Engineer: A leucine in a short loop of the target meets three consecutive residues of our nanobody. The target is a DUF294 nucleotidyltransferase-like domain-containing protein from Vibrio parahaemolyticus.

Its sequence is: MIEKISKCNSLESLSLLVKERQAVFEAMIESHLPANVIGQVLMMIYDAFTCRLIKLAERNVGLPPCNYAWFAAGSHARGEVHLGSDQDNALVLDDSATESDRIYFRHFAMYICKGLAECGYPLCNGHFMAATPKWNQPLFIWKQLYRKWANNPEYNMLLNLNVFLEVRFISGDRSLFDELNSERERCTKNNP

The starting nanobody is: EVQLLESGGGEVQPGGSLRLSCAASGFTFSDYHMSWYRQAPGKQREWVSYISNVGFTLYAESVKGRFTISRDNAKNTLYLQMSSLRAEDTAVYYCAKLKEEASPGPRRREILVWGQGTLVTVKP

Predicted starting complex, target first:
Amino acid sequence: MIEKISKCNSLESLSLLVKERQAVFEAMIESHLPANVIGQVLMMIYDAFTCRLIKLAERNVGLPPCNYAWFAAGSHARGEVHLGSDQDNALVLDDSATESDRIYFRHFAMYICKGLAECGYPLCNGHFMAATPKWNQPLFIWKQLYRKWANNPEYNMLLNLNVFLEVRFISGDRSLFDELNSERERCTKNNP
Amino acid sequence: EVQLLESGGGEVQPGGSLRLSCAASGFTFSDYHMSWYRQAPGKQREWVSYISNVGFTLYAESVKGRFTISRDNAKNTLYLQMSSLRAEDTAVYYCAKLKEEASPGPRRREILVWGQGTLVTVKP
């Protein structure tokens, strides 16, 4: 299945593979695979759809004009994916990103999030997606967000921290994501 | 042979409007991202606007809100609608065909083919 995802040249052809995902899930259940193994396979399939949609976005919107990383949050970060799981994702941008670059990445993220919805990963009701401007930010803003959440235990801050408590790199600049993740770890360990 | 032919340039008063056209031939126009650039006297050629093959647009800060890029893939034509023109908009305007996998913005190394240019003069 993952090889078929990597070869799709359109959103339409990619969305047709949703039925094959259902069949793969059913085969794993019939083979009595452990729940954690099934979750990891579904996570790999989610990542494959995400990476392919990124390639389609690059083809249709243009190549990213600066370094970025796409990452998963919530249950997708923990490998707790099931067939009905919505999407939780975000973008971190290089601090050099211009206003034009940020406009590009808003459209880039919108393309991918809508594409994931058409591929059976519903839009998040809480709007924890890269298409949401708050979750599509330069690295220095992400560091400020984690510091703010860790130091201000208001209800809304705790909701945001709960979603972004665990994150997982999917695509882009790994070192950019690793800087974000190091700040997250520092902030959460110092403020359990 | 790939050709890009700009037209629609001329003289205009400050605050006026012009529409530039770029007739494209020799390639599958709908497969390619396109841009407008301009070169004022004594200055380097600068990026003005970008449009993806499917219609996503970006603009240089100096023209945002005043210029509109568009394309008609059925007519193989790129457009630049210019309004609220200023003296600093005086330049030769160039249509540009980008690489199939090009980044939006000012990176000239993405350009495969330049047009011949059309002169826009905004009277002081």

Analyst: That is Leu63, and its loop and the neighbouring helices form the site. Numbering is sequential along each chain, with no antibody scheme. All structures and binding outcomes here are computed, and none is measured.

Engineer: Binder Ser103, in CDR3, touches target Leu63 and hydrogen-bonds to the backbone there and at Pro64. What does Ser103Arg do?

Analyst: Predicted binding is stronger, so this mutant becomes the incumbent. Arginine keeps the Leu63 contact and only the Pro64 bond, which leaves the gain unexplained.

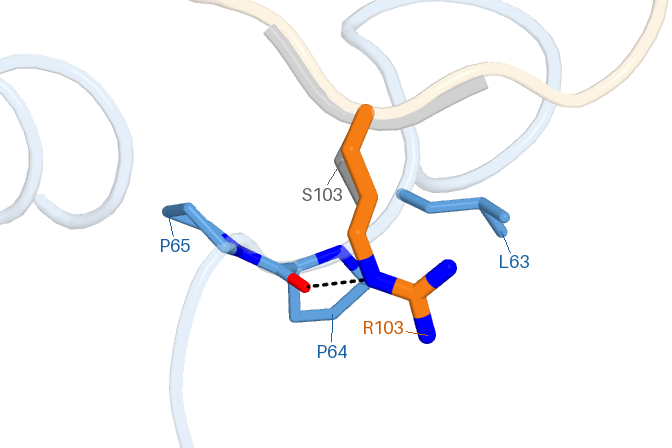
Ser103Arg beside target Leu63, Pro64 and Pro65, with the old side chain gray, the new one orange and target residues blue. Only one of the repeated predictions is pictured each time, with dashes for its possible hydrogen bonds; the text counts only contacts that most of the models share.

Engineer: Binder Ala102 makes a backbone-to-backbone hydrogen bond with target Leu63. How about Ala102Trp?

Analyst: It is predicted to destabilize the complex greatly, and no reliable binding arrangement emerges. Backbones this close probably leave no room for an indole.

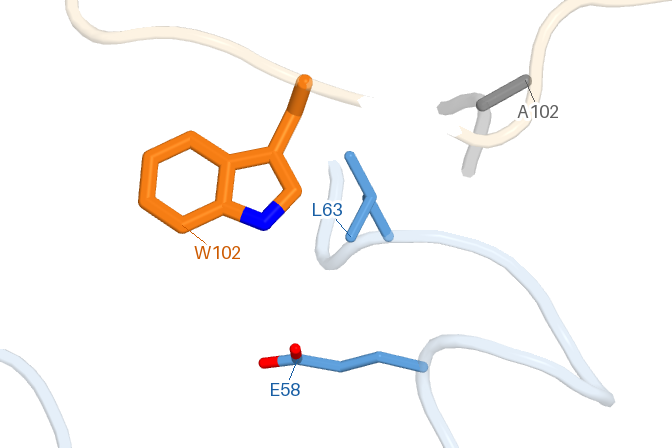
Ala102Trp overlaid on the incumbent's pose, near target Glu58 and Leu63.

Engineer: What of Phe56Leu with Arg103Gln? In CDR2, Phe56 lies against target Val61, Ile103, Tyr104 and His107, while the arginine meets target Leu63 and Pro64.

Analyst: Predicted binding is far weaker, with no dependable placement. Lost aromatic packing may contribute, but the pair cannot separate the two effects.

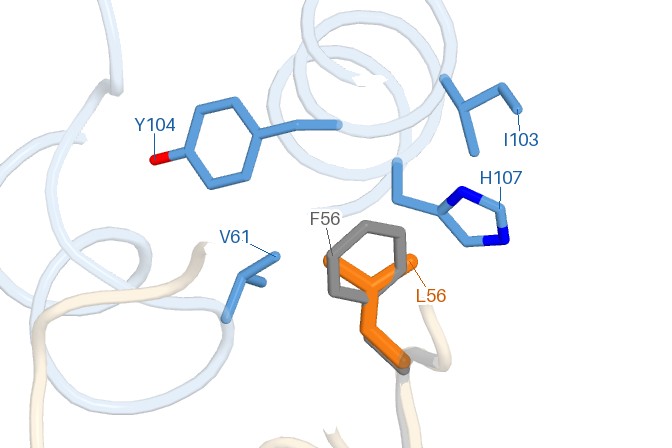
Phe56Leu overlaid on the incumbent's pose, among target Val61, Ile103, Tyr104 and His107.

Engineer: Binder Glu101 rests on target Leu63. And Glu101Ser?

Analyst: Predicted binding is about the same, so the incumbent stays. Serine also touches Leu63, suggesting the charge is dispensable.

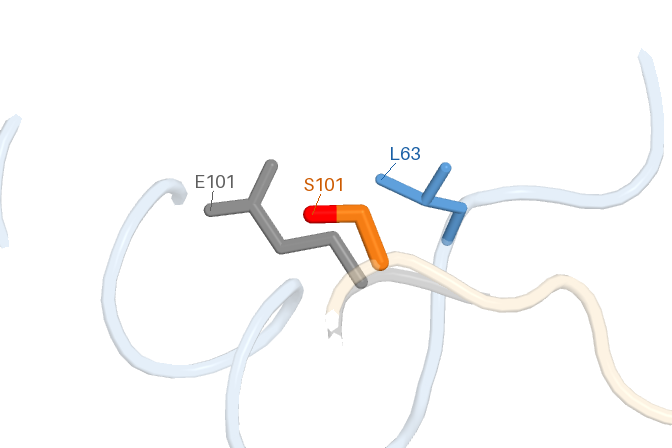
Glu101Ser beside target Leu63.

Engineer: Binder Val54 touches target Asn60, and binder Pro104 touches target Gly62 and Tyr104. What happens with Val54Ile plus Pro104Ala?

Analyst: The pair is predicted to destabilize the complex severely, leaving its geometry uncertain. Losing proline's rigid ring may loosen CDR3, though neither replacement is isolated.

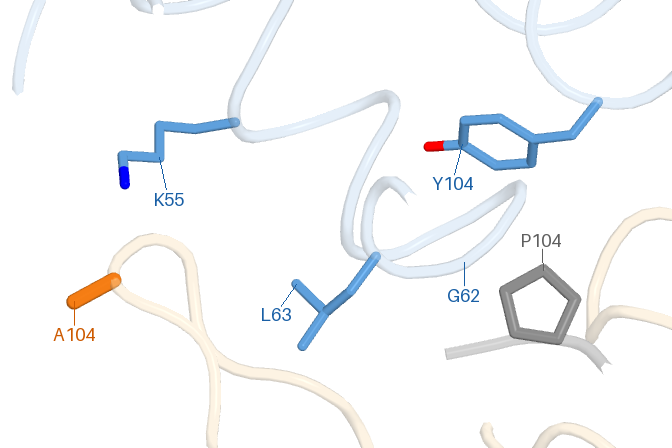
Pro104Ala overlaid on the incumbent's pose, near target Lys55, Gly62, Leu63 and Tyr104.

Engineer: Back at the alanine bonded to target Leu63, how does Ala102Val fare?

Analyst: Predicted binding is much weaker, without a trustworthy model of the complex. Valine branches next to the backbone and may crowd this spot.

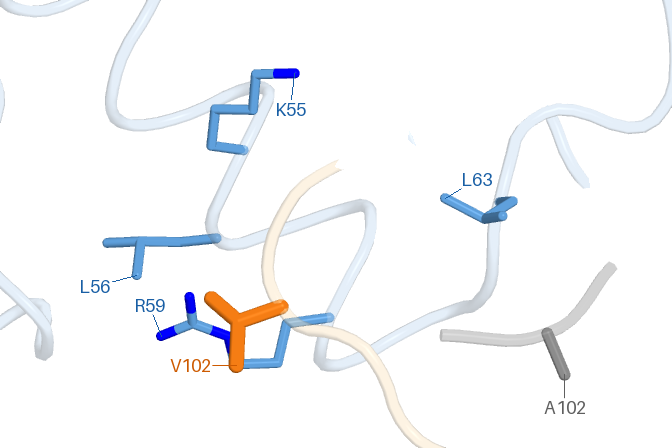
Ala102Val overlaid on the incumbent's pose, near target Lys55, Leu56, Arg59 and Leu63.

Engineer: Binder Asn53 hydrogen-bonds to target Asn60, and binder Phe56 spans target Val61 and the helix carrying Tyr104. What about Asn53Phe with Phe56His?

Analyst: A large destabilization is predicted, and the nanobody finds no convincing position. Polar histidine may suit that patch poorly, or the new phenylalanine may interfere.

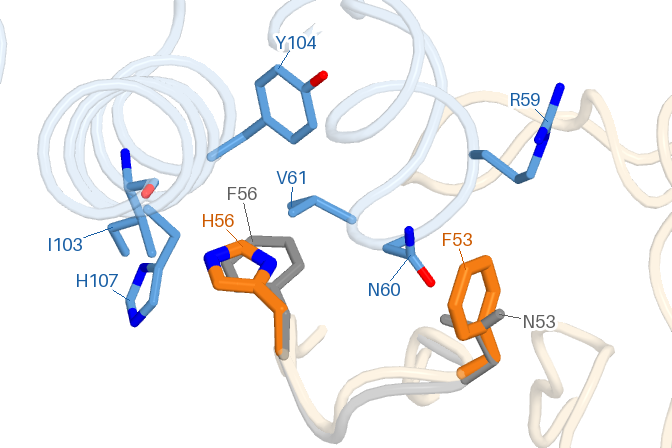
Asn53Phe and Phe56His overlaid on the incumbent's pose, with target Arg59, Asn60, Val61, Ile103, Tyr104 and His107.

Engineer: Suppose that asparagine, the partner of target Asn60, changes alone, as Asn53Lys?

Analyst: That is predicted to stabilize the complex, and it joins Arg103 in the incumbent. Lysine lies along target Asn60 and hydrogen-bonds to the Arg59 backbone. Reaching both residues plausibly helps.

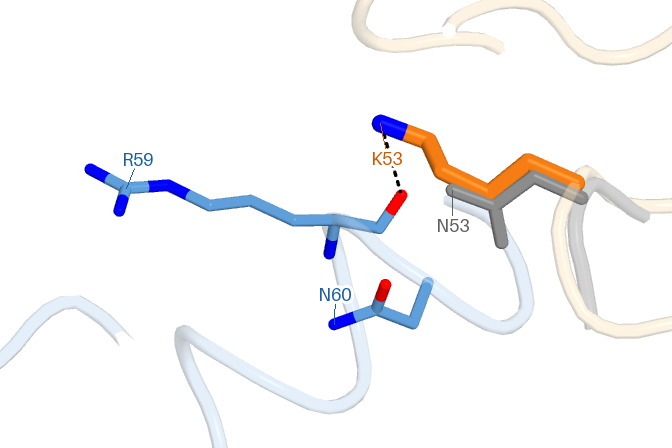
Asn53Lys beside target Arg59 and Asn60.

Engineer: Binder Ser52 hydrogen-bonds to the backbone of target Asn60 and touches Val61. What does Ser52Tyr give?

Analyst: Far weaker predicted binding, with no credible arrangement. Tyrosine probably cannot fit its ring here or put its hydroxyl where serine does.

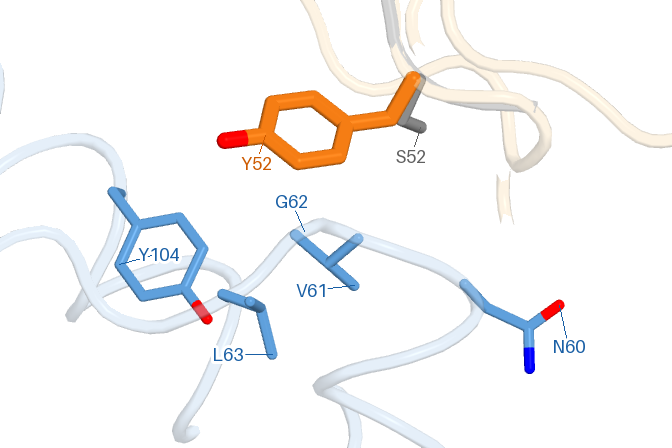
Ser52Tyr overlaid on the incumbent's pose, near target Asn60, Val61, Gly62, Leu63 and Tyr104.

Engineer: And Phe56Trp, where the old ring meets target Val61, Ile103, Tyr104 and His107?

Analyst: Predicted stability is essentially unchanged, so phenylalanine stays. Tryptophan meets the same residues, so a larger ring apparently fits without adding anything.

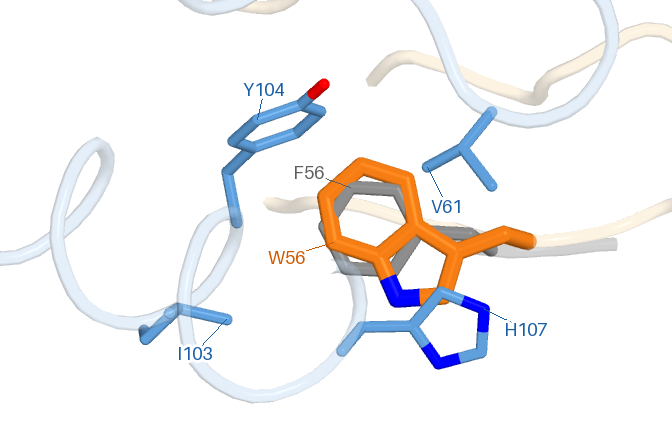
Phe56Trp among target Val61, Ile103, Tyr104 and His107.

Engineer: Against that same patch, what does Phe56Leu do alone?

Analyst: Predicted binding is weaker. Leucine loses target Ile103 but keeps the others. Elsewhere, binder Leu58 leaves target Ser100, binder His33 replaces Pro104 against target Gly62, and binder Val54 gains target Val61. A broad ring probably fills the patch better.

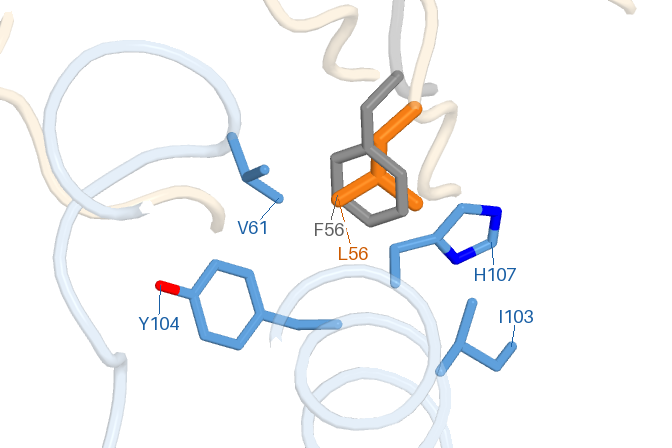
Phe56Leu among target Val61, Ile103, Tyr104 and His107.

Engineer: With Lys53 now in the binder, Ala102 still bonds to target Leu63. What does Ala102Val do in this background?

Analyst: Again it is predicted to destabilize the complex greatly. The backbone bond survives, but binder Arg107 loses its packing and hydrogen bond with target Pro65, and binder Leu58 loses target Ile103. The extra bulk may shift the nanobody.

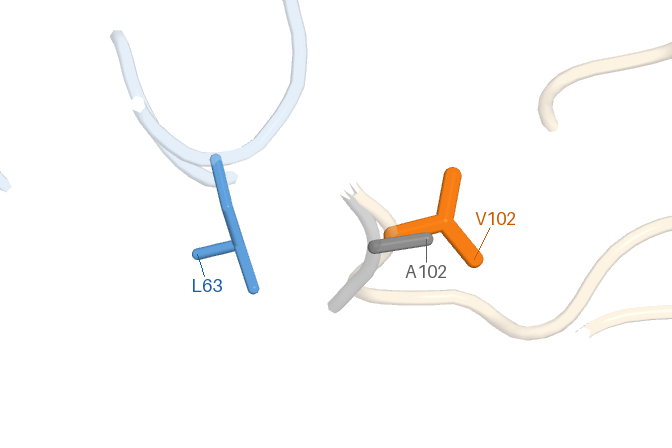
Ala102Val beside target Leu63.

Engineer: How about Phe56Leu with Pro104Tyr? The phenylalanine covers the target's Val61 patch, and the proline meets target Gly62 and Tyr104.

Analyst: Predicted binding is far weaker, and no reliable contacts can be read. Leucine alone costs less, so the tyrosine probably adds harm through bulk or lost rigidity.

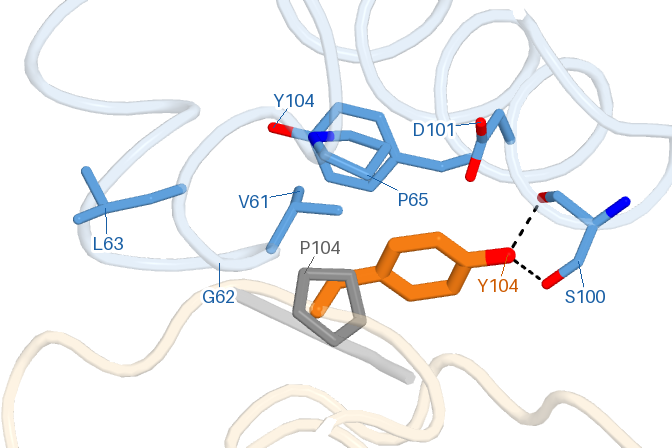
Pro104Tyr overlaid on the incumbent's pose, near target residues including Gly62, Leu63 and Tyr104.

Engineer: Binder Val54 touches target Asn60, while binder Arg103 touches target Leu63 and Pro65 and bonds to the Pro64 backbone. What of Val54Ile with Arg103Val?

Analyst: Together they are predicted to stabilize the complex, and both enter the incumbent. Isoleucine keeps Asn60 and adds target Tyr111. Valine retains the packing without the hydrogen bond, and binder Arg107 stops packing against Pro65. Better nonpolar fit may be responsible, but neither replacement can take sole credit.

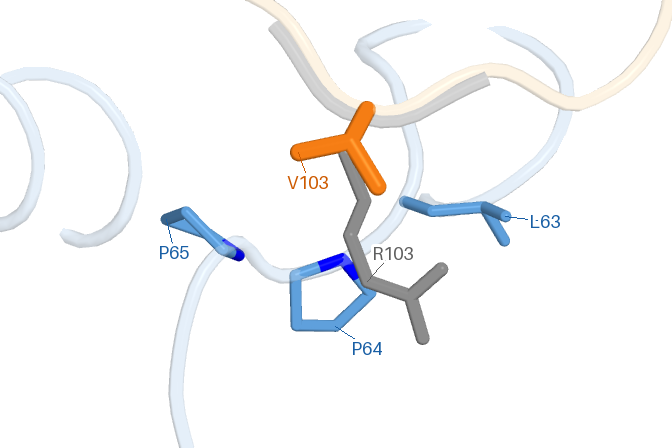
Arg103Val beside target Leu63, Pro64 and Pro65.

Engineer: Binder Glu101 still leans on target Leu63. And Glu101Ala?

Analyst: Predicted binding holds level, and the incumbent stands. Like serine, alanine keeps the contact, so the carboxylate seems to contribute little.

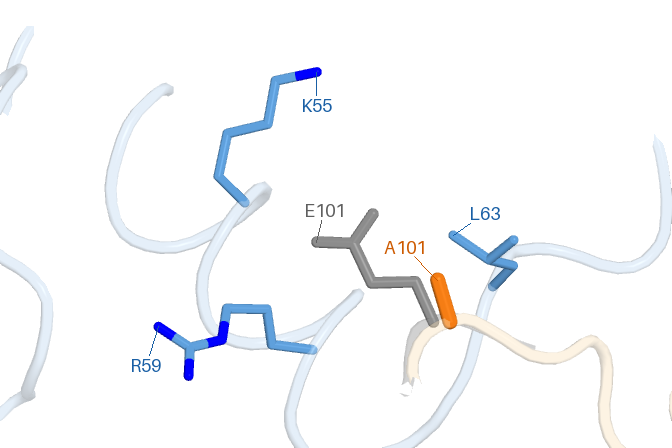
Glu101Ala near target Lys55, Arg59 and Leu63.

Engineer: Binder Lys53 bonds to the backbone of target Arg59 and lies along Asn60. What follows from Lys53Leu?

Analyst: No real change is predicted, so lysine remains. Leucine packs against both residues, which suggests that covering them can serve as well as the hydrogen bond.

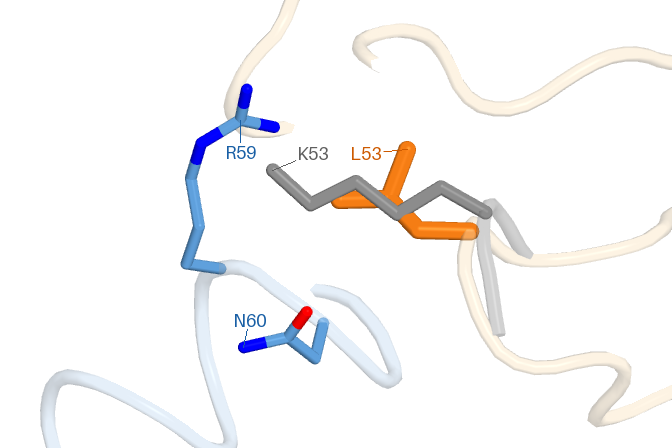
Lys53Leu beside target Arg59 and Asn60.

Engineer: And Ala102Ser, at the backbone bond to target Leu63?

Analyst: The mutant is comparable in predicted binding, and alanine is kept. Serine preserves the bond, presumably because it is small enough.

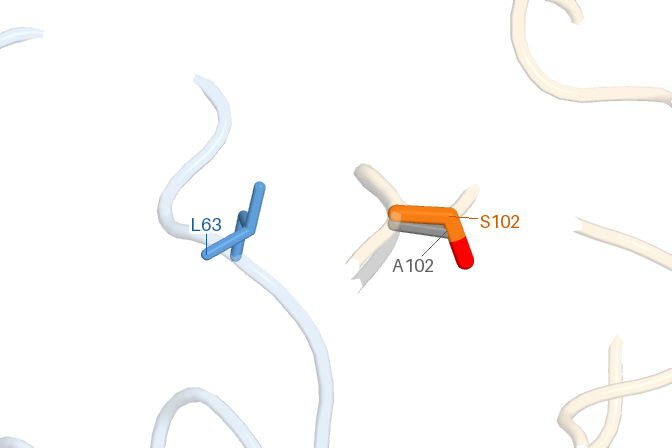
Ala102Ser beside target Leu63.

Engineer: Which design is best overall?

Analyst: The one carrying Asn53Lys, Val54Ile and Ser103Val relative to the start. Its predicted binding is far stronger, and its interface is modelled with confidence.

Its sequence is: EVQLLESGGGEVQPGGSLRLSCAASGFTFSDYHMSWYRQAPGKQREWVSYISKIGFTLYAESVKGRFTISRDNAKNTLYLQMSSLRAEDTAVYYCAKLKEEAVPGPRRREILVWGQGTLVTVKP

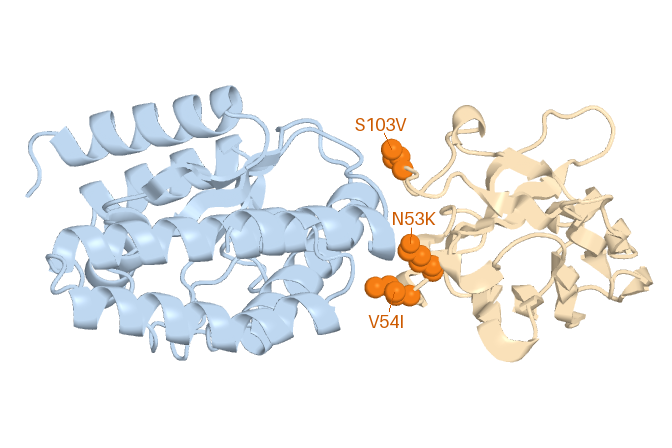
The whole final complex, with the target pale blue, the binder pale orange and side chains that differ from the start as orange spheres.

Engineer: So what does this target want from a binder?

Analyst: The predictions favor hydrogen bonds to the target's backbone from Arg59 to Pro65, supplied here by binder His33, Tyr50, Ser52, Lys53, Ala102 and Arg107, with nonpolar packing alongside. In CDR2, they favor phenylalanine or tryptophan at 56, and lysine or leucine at 53. Isoleucine at 54 and valine at 103 are favored as a pair, the first reaching target Tyr111 and the second covering target Leu63 and Pro65. Binder position 102 needs a small residue, alanine or serine, whereas 101 is tolerant.

They disfavor bulk or branching at binder position 102, tyrosine at 52 and leucine at 56. They also favor keeping binder Pro104, although that evidence comes only from paired replacements.